# Substitutions in a minibinder against a Planctomycetales BON domain protein

The target was a BON domain-containing protein from Planctomycetales.

Target sequence: MPSSATLDQVQAHFRRSSYPQMAAYVADVDNGVVTLAGEAPTYYAKQVVQTIAARCPGVAHVANAVEVRSWR

Starting binder sequence: MLSEEEMRRLRRRAEEALERLRRRYAGLSPELAEEVEFIEAAMEGLLAAIYEVGDEEEGKRMLEDFFREAERHLAEKRRALQ

Modelled complex:
């Protein structure tokens, strides 16, 4: 079994993606669970960051608490 | 929660939008084809979120916003590959 991803490994995974700046949404990595938080301007951004995190080796679950700007 | 029929309509709308992106971008390079497949994966997550929102018109707006941004990204990536 691959070991659980660390914060550094998740951040490196984002840097290799098409959206390296979205690493800023990673609030915590614990025992293979990535917590995403913050405010996104679009639903695209919220779902993209989740998809990137979910594809990182050693990530078992993504808890997506990113909020999409509600004025729209 | 959305009904089965409402979800079917929203999924069809999403799949039609994805297919338009696939036709426009996926054949241009392997990099763009990979990005369209990534967008499909993100779309599946969005459809799950829409199901929980429970309002078909909100779901339509969420899809419109999603695909507008997805195409902007594909167009930028296309230019970067020139």
């Amino acid at each position: 079994m691959p070991s659980s991803a660390t914060l550094d490994q998740v951040q490196a995974h984002f840097r290799r993606s098409s959206y390296p700046q979205m690493a800023a949404y990673v609030a915590d990595v614990d025992n293979g669970v990535v917590t995403l938080a913050g405010e996104a301007p679009t639903y695209y951004a919220k779902q993209v960051v989740q998809t990137i995190a979910a594809r990182c080796p050693g990530v078992a679950h993504v808890a997506n608490a990113v909020e999409v700007r509600s004025w729209r | 929660m959305l009904s089965e029929e409402e979800m079917r309509r929203l999924r069809r709308r999403a799949e039609e939008a994805l297919e338009r992106l696939r036709r426009r971008y996926a054949g241009l390079s392997p990099e763009l084809a990979e990005e369209v497949e990534f967008i499909e994966a993100a779309m599946e997550g969005l459809l799950a979120a829409i199901y929980e929102v429970g309002d078909e018109e909100e779901g339509k707006r969420m899809l419109e916003d999603f695909f507008r941004e997805a195409e902007r990204h594909l167009a930028e990536k296309r230019r970067a590959l020139q």

All structures and outcomes here were computed by a prediction model, not measured, so real binding may differ.

## Binder positions 49 and 77

The first design carried A49M/K77E. In the starting binder, which served as the initial reference, A49 grazed target Q47 and K77 hydrogen bonded to target S18. The pair was predicted to be harmless but no improvement, and was not kept. M49 reached target Y43, K46 and Q47, while E77 lost the hydrogen bond, so a gain and a loss may have cancelled.

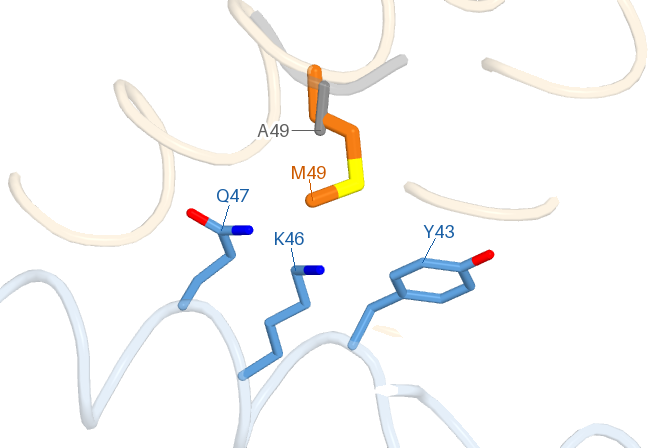
A49M beside target Y43, K46 and Q47, with the old side chain in gray, the new one in orange and target residues in blue. Throughout, dashed lines are the polar contacts of just the one model drawn; some don't hold up in repeat predictions, and the text doesn't count them.

A49L/K77R replaced the same two residues, the alanine near target Q47 and the lysine bonded to target S18. This was predicted to be very helpful, and it became the reference. L49 lay against target Y43 and K46, whereas R77 found no lasting partner in this model. Leucine covering the tyrosine ring and the lysine's hydrocarbon stem is a plausible explanation, although neither substitution was tested alone.

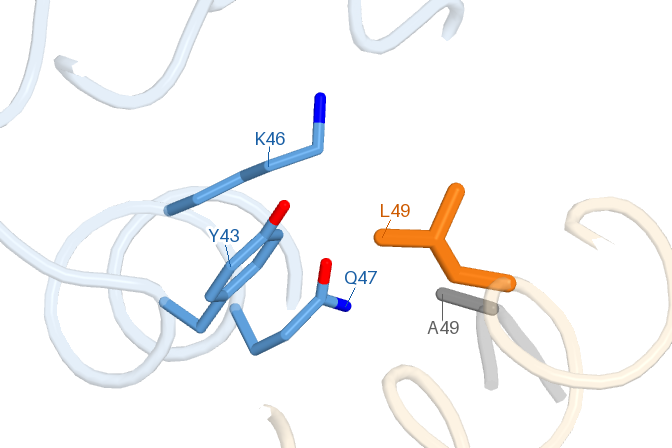
A49L with target Y43, K46 and Q47.

## Along binder helix 2

A42Y/L49P changed the alanine resting on target Q47 and the leucine covering target Y43 and K46. The prediction was that this would be very harmful, and it was dropped. The model could no longer place the binder reliably. Proline tends to break helices and tyrosine may have been too bulky here, so either could have been responsible.

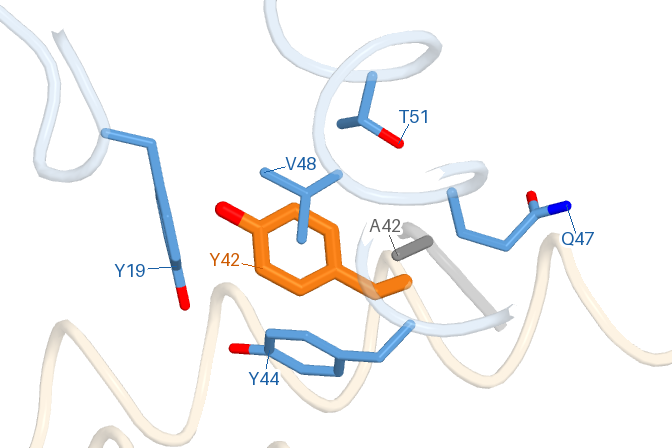
A42Y with target Y19, Y44, Q47, V48 and T51.

Next came I39L/A42V, where I39 had skimmed target Y44 and A42 had met target Q47. The modelled effect was neutral, so the reference stood. L39 settled against target Y44, V42 touched target Q47, V48 and T51, and binder F38 picked up target Y19. However, binder L46, L49 and E69 lost their packing with target Y43, K46 and T42, respectively. Extra bulk in the middle may simply have shifted the fit.

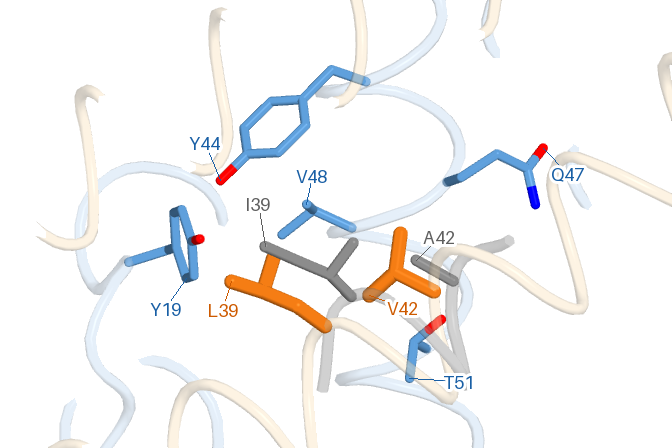
I39L/A42V among target Y19, Y44, Q47, V48 and T51.

In E35R/I39R, both original residues had only glancing contacts in the reference, E35 with target S18 and I39 with target Y44. The design was predicted to be severely harmful and was discarded. No dependable arrangement of the complex emerged. Two long, positively charged side chains may have been hard to accommodate near the target's tyrosines, but their separate effects are unknown.

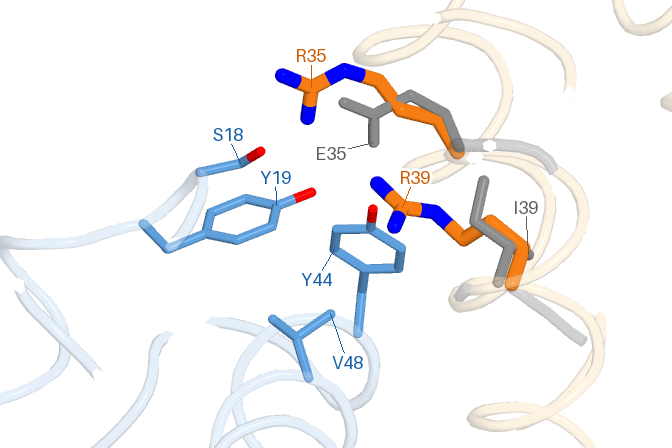
E35R/I39R laid onto the earlier design's pose, with target S18, Y19, Y44 and V48.

A41R/F66M involved both contacting helices: A41 lay at the fringe of target T51 and R55, and F66, on helix 3, leaned on target Y44. A strongly harmful effect was predicted, and neither substitution was kept. The binder's position became uncertain. Arginine might have been repelled by target R55, or flexible methionine might have been a poor replacement for an aromatic ring.

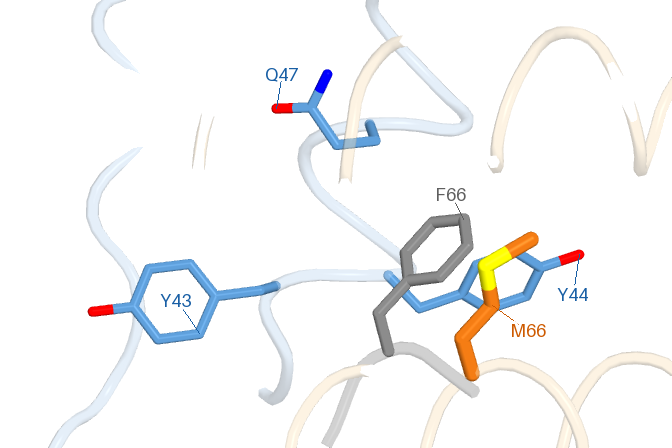
F66M near target Y43, Y44 and Q47.

G45N gave a side chain to a glycine that had only brushed target Q47 and Q50. On its own, it was predicted to be very harmful, so glycine stayed. N45 did form a hydrogen bond to target T51, which leaves the loss unexplained by the contacts. Possibly the helices approached so closely here that asparagine disturbed their fit.

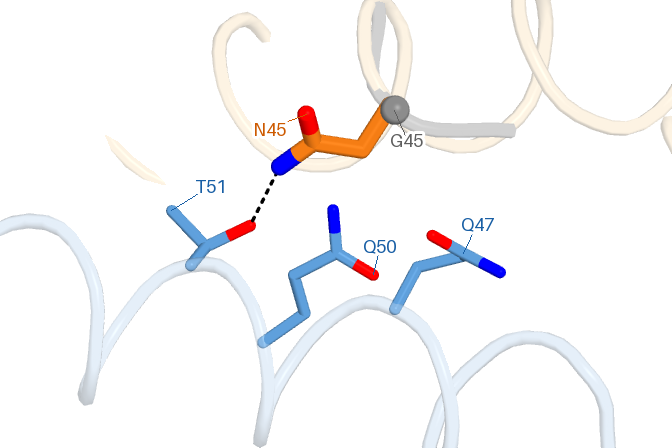
G45N facing target Q47, Q50 and T51.

L46I exchanged the leucine lying against target Y43 and Q47 for its isomer. The computed effect was harmful, and leucine was retained. I46 touched the same residues, and binder F38 even gained target Y19. The contacts offered no clear cause, though isoleucine branches closer to the backbone and may have suited the helix or the available space less well.

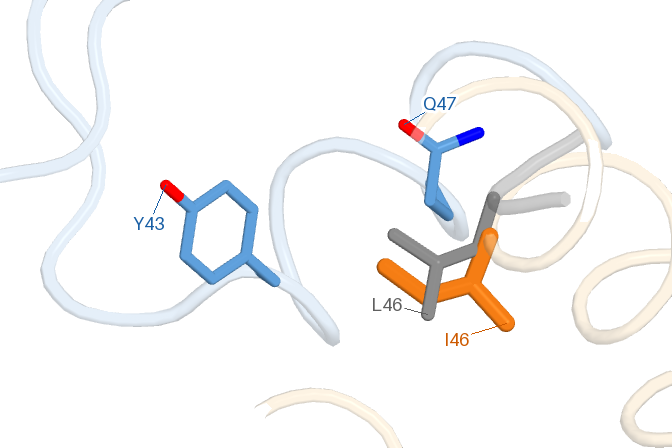
L46I against target Y43 and Q47.

F38L removed a ring that had nestled against target V48, T51 and I52. It was predicted to be helpful and joined A49L/K77R in the reference. L38 contacted target Y19 and T51. Binder E35 now lay against target Y19 and hydrogen bonded to it, while binder H73 lost its bond to that tyrosine, and binder I39 closed in on target Y44. The smaller hydrophobic side chain probably let this part of helix 2 sit more snugly.

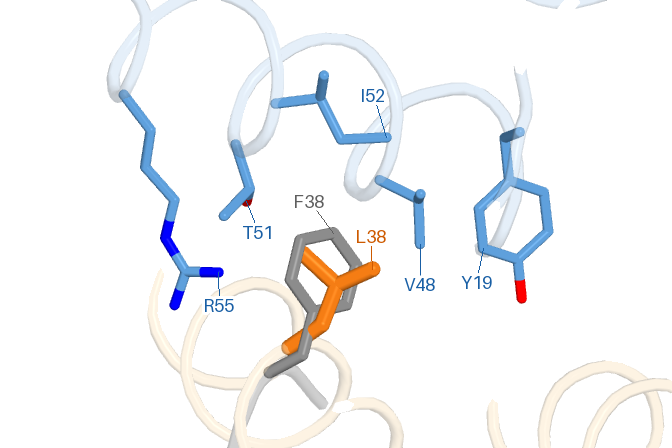
F38L with target Y19, V48, T51, I52 and R55.

A41V enlarged the alanine that just reached target T51 and R55. The model rated it harmless, with no real gain, and it was not carried forward. V41 made fuller contact with target T51, which suggests that there was room for a small hydrophobic group but little reward for it.

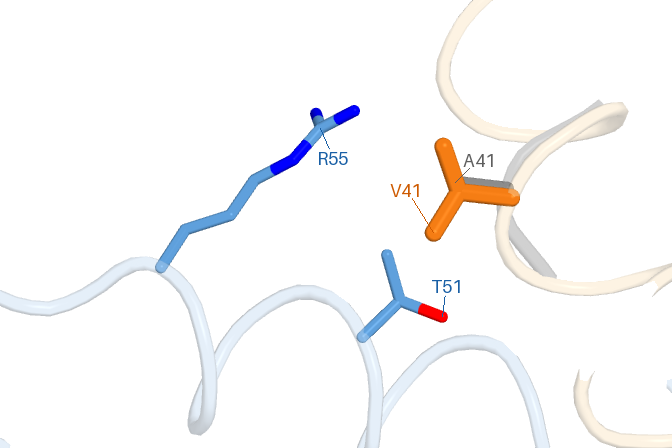
A41V beside target T51 and R55.

L46F/E64T altered the leucine on target Y43 and Q47, along with a helix 3 glutamate that had no consistent partner on the target. The combination was predicted to be harmful and was set aside. F46 kept the leucine's partners and T64 stayed uninvolved. Binder L49, however, lost target K46, and binder R77 lost a hydrogen bond to the target S18 backbone that it had formed in the current reference. The larger ring may have nudged the binder out of place, though threonine could also have weakened helix 3.

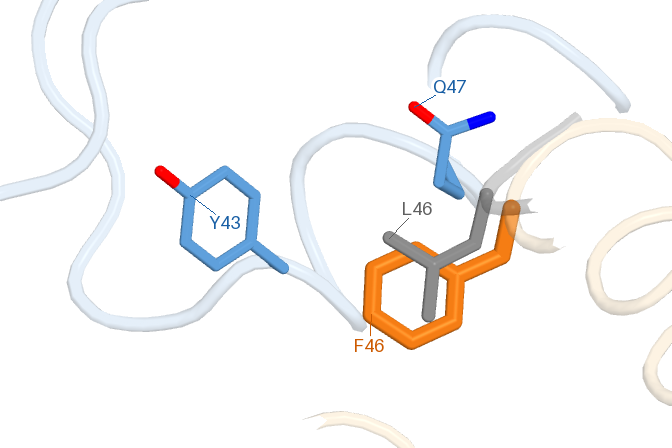
L46F against target Y43 and Q47.

## Binder helix 3 and its neighbours on helix 2

Before E69F/R77K, E69 had rested on target T42 and Y44, and R77 had lain against target S18 while bonding to its backbone. The substitutions came out as harmful in the prediction, leaving the reference unchanged. F69 kept the same partners, and K77 hydrogen bonded to target S18. Binder H73 regained its bond to target Y19, but binder E35 lost its hold on that tyrosine and binder I39 withdrew from target Y44. This reversal of the rearrangement seen with F38L may account for the loss, whichever substitution caused it.

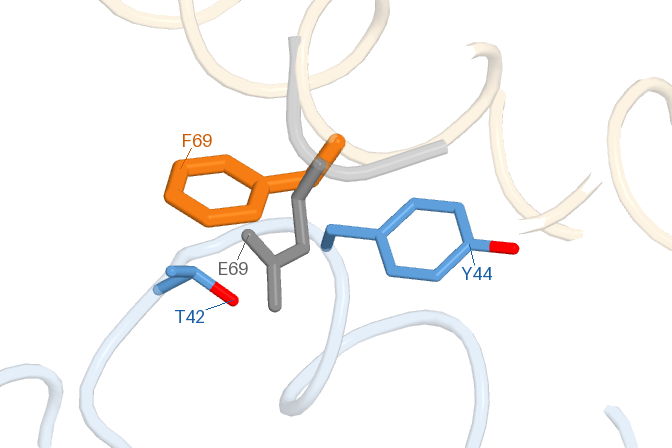
E69F over target T42 and Y44.

A41K/F66Y returned to the alanine bordering target T51 and R55 and the phenylalanine against target Y44. It was predicted to be highly harmful and was rejected. K41 put a positive charge near target R55, while Y66 still met target Y44. Charge repulsion would fit both the earlier design containing A41R and the tolerance for valine. Yet both designs with a positive residue at 41 also replaced F66, so a strict need for phenylalanine would fit equally well.

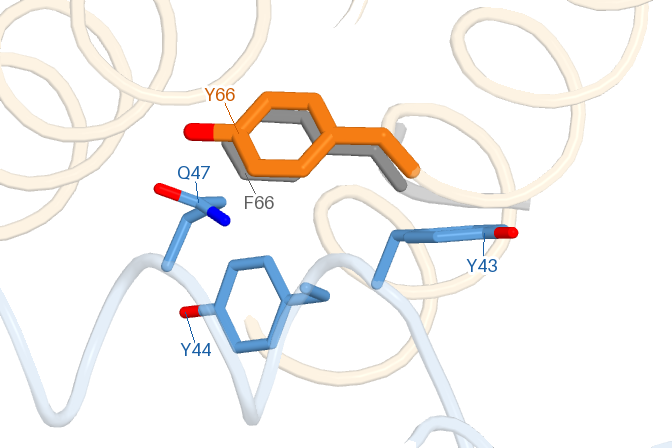
F66Y near target Y43, Y44 and Q47.

A70T/R77T put threonine in place of the alanine touching target Y44 and the arginine bonded to the target S18 backbone. The expected effect was very harmful, and the reference was kept. T70 remained against target Y44, but T77 made no lasting contact, and binder E35 lost its hydrogen bond to target S18 and its packing with target Y19. Threonine was perhaps too short to reach that loop from position 77, too bulky at position 70, or both.

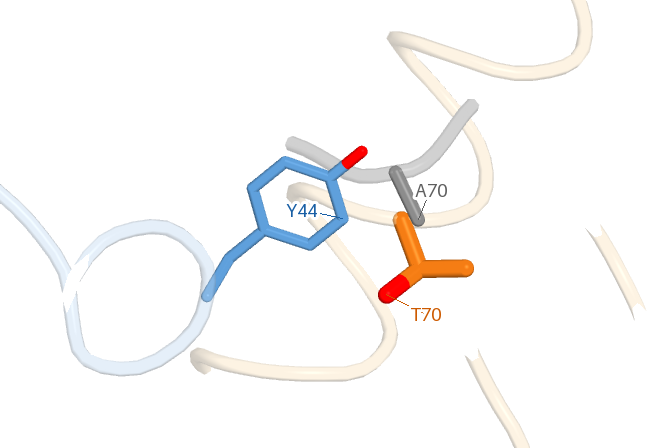
A70T next to target Y44.

R61A/M62G trimmed two residues, of which only M62 had consistently touched the target, at Y43. Predicted to be strongly harmful, this design went no further. Neither new residue engaged the target, and binder I39 and E69 lost their packing with target Y44 and T42, respectively. Uncovering target Y43 was a likely cost, and glycine may also have loosened helix 3, though a contribution from R61A could not be excluded.

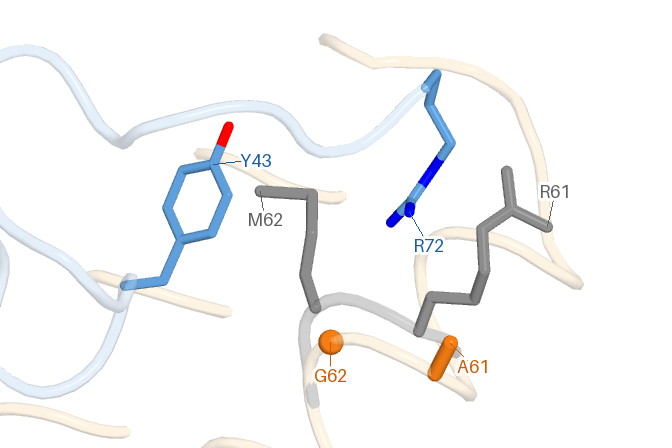
R61A/M62G with target Y43 and R72.

A42S/H73V replaced an alanine that by now sat against target Q47 and V48, and a histidine lying on target Y19 and Y44. The pair was predicted to be helpful and entered the reference. S42 kept the alanine's contacts and added a hydrogen bond to target T51. V73 only skimmed the two tyrosines, while binder R77 came to rest on target Y19. Serine may have supplied a polar partner with little added bulk, and valine may have made room for the arginine, but the credit could not be divided.

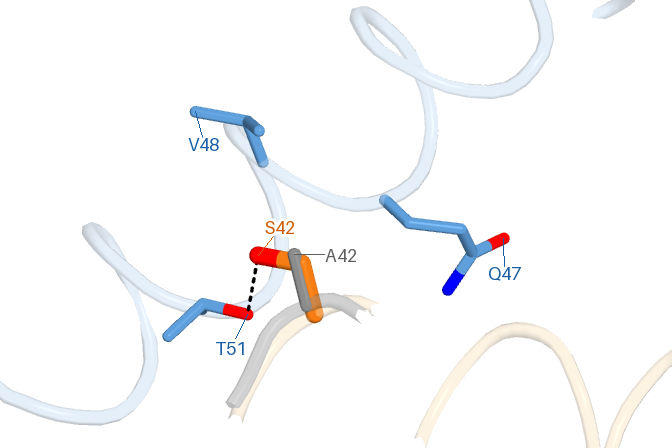
A42S facing target Q47, V48 and T51.

## The whole interface

The best design overall carried F38L/A42S/A49L/H73V/K77R. Together these substitutions were predicted to be very helpful relative to the start, and the interface was modelled with confidence.

Final binder sequence: MLSEEEMRRLRRRAEEALERLRRRYAGLSPELAEEVELIEASMEGLLALIYEVGDEEEGKRMLEDFFREAERVLAERRRALQ

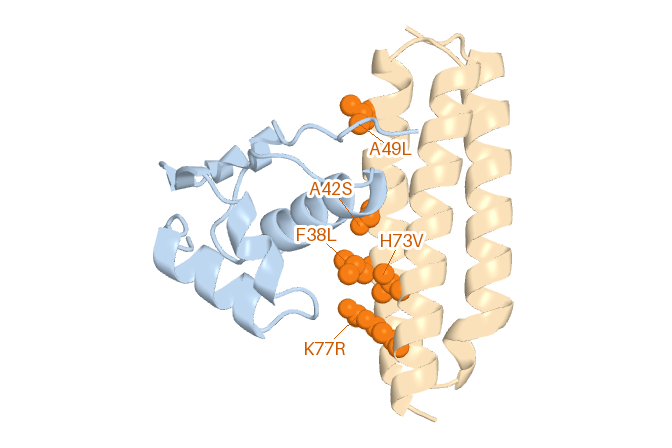
The final complex, with the target in pale blue, the binder in pale orange and the side chains that differ from the start as orange spheres.

Against this target, the predictions favored moderately sized hydrophobic side chains along binder helix 2: leucine at 38 for target Y19, V48 and T51, at 46 for target Y43 and Q47, and at 49 for target Y43 and K46. Between them they favored small residues, with glycine at 45 and, in the best design, a serine at 42 able to bond to target T51. Binder M62 helped cover target Y43, while binder I39, F66, E69 and A70 surrounded target Y44.

Polar side chains completed the favored interface. Binder E35 hydrogen bonded to target Y19 and Y44, and a long arginine at 77 reached target S18 and Y19, with a modest valine nearby at 73. Binder E37 and D65 formed salt bridges with target R55 and R72, respectively, although neither position was varied.

The predictions argued most directly against asparagine at binder position 45 and isoleucine at 46. With less certainty, because the substitutions came in pairs, they disfavored positive charges at 35, 39 and 41, aromatic rings at 42, 46 and 69, helix breakers at 49 and 62, and replacing F66 or A70. Added contact alone was often not enough, and the favored side chains were generally those that fitted while leaving the rest of the interface well seated.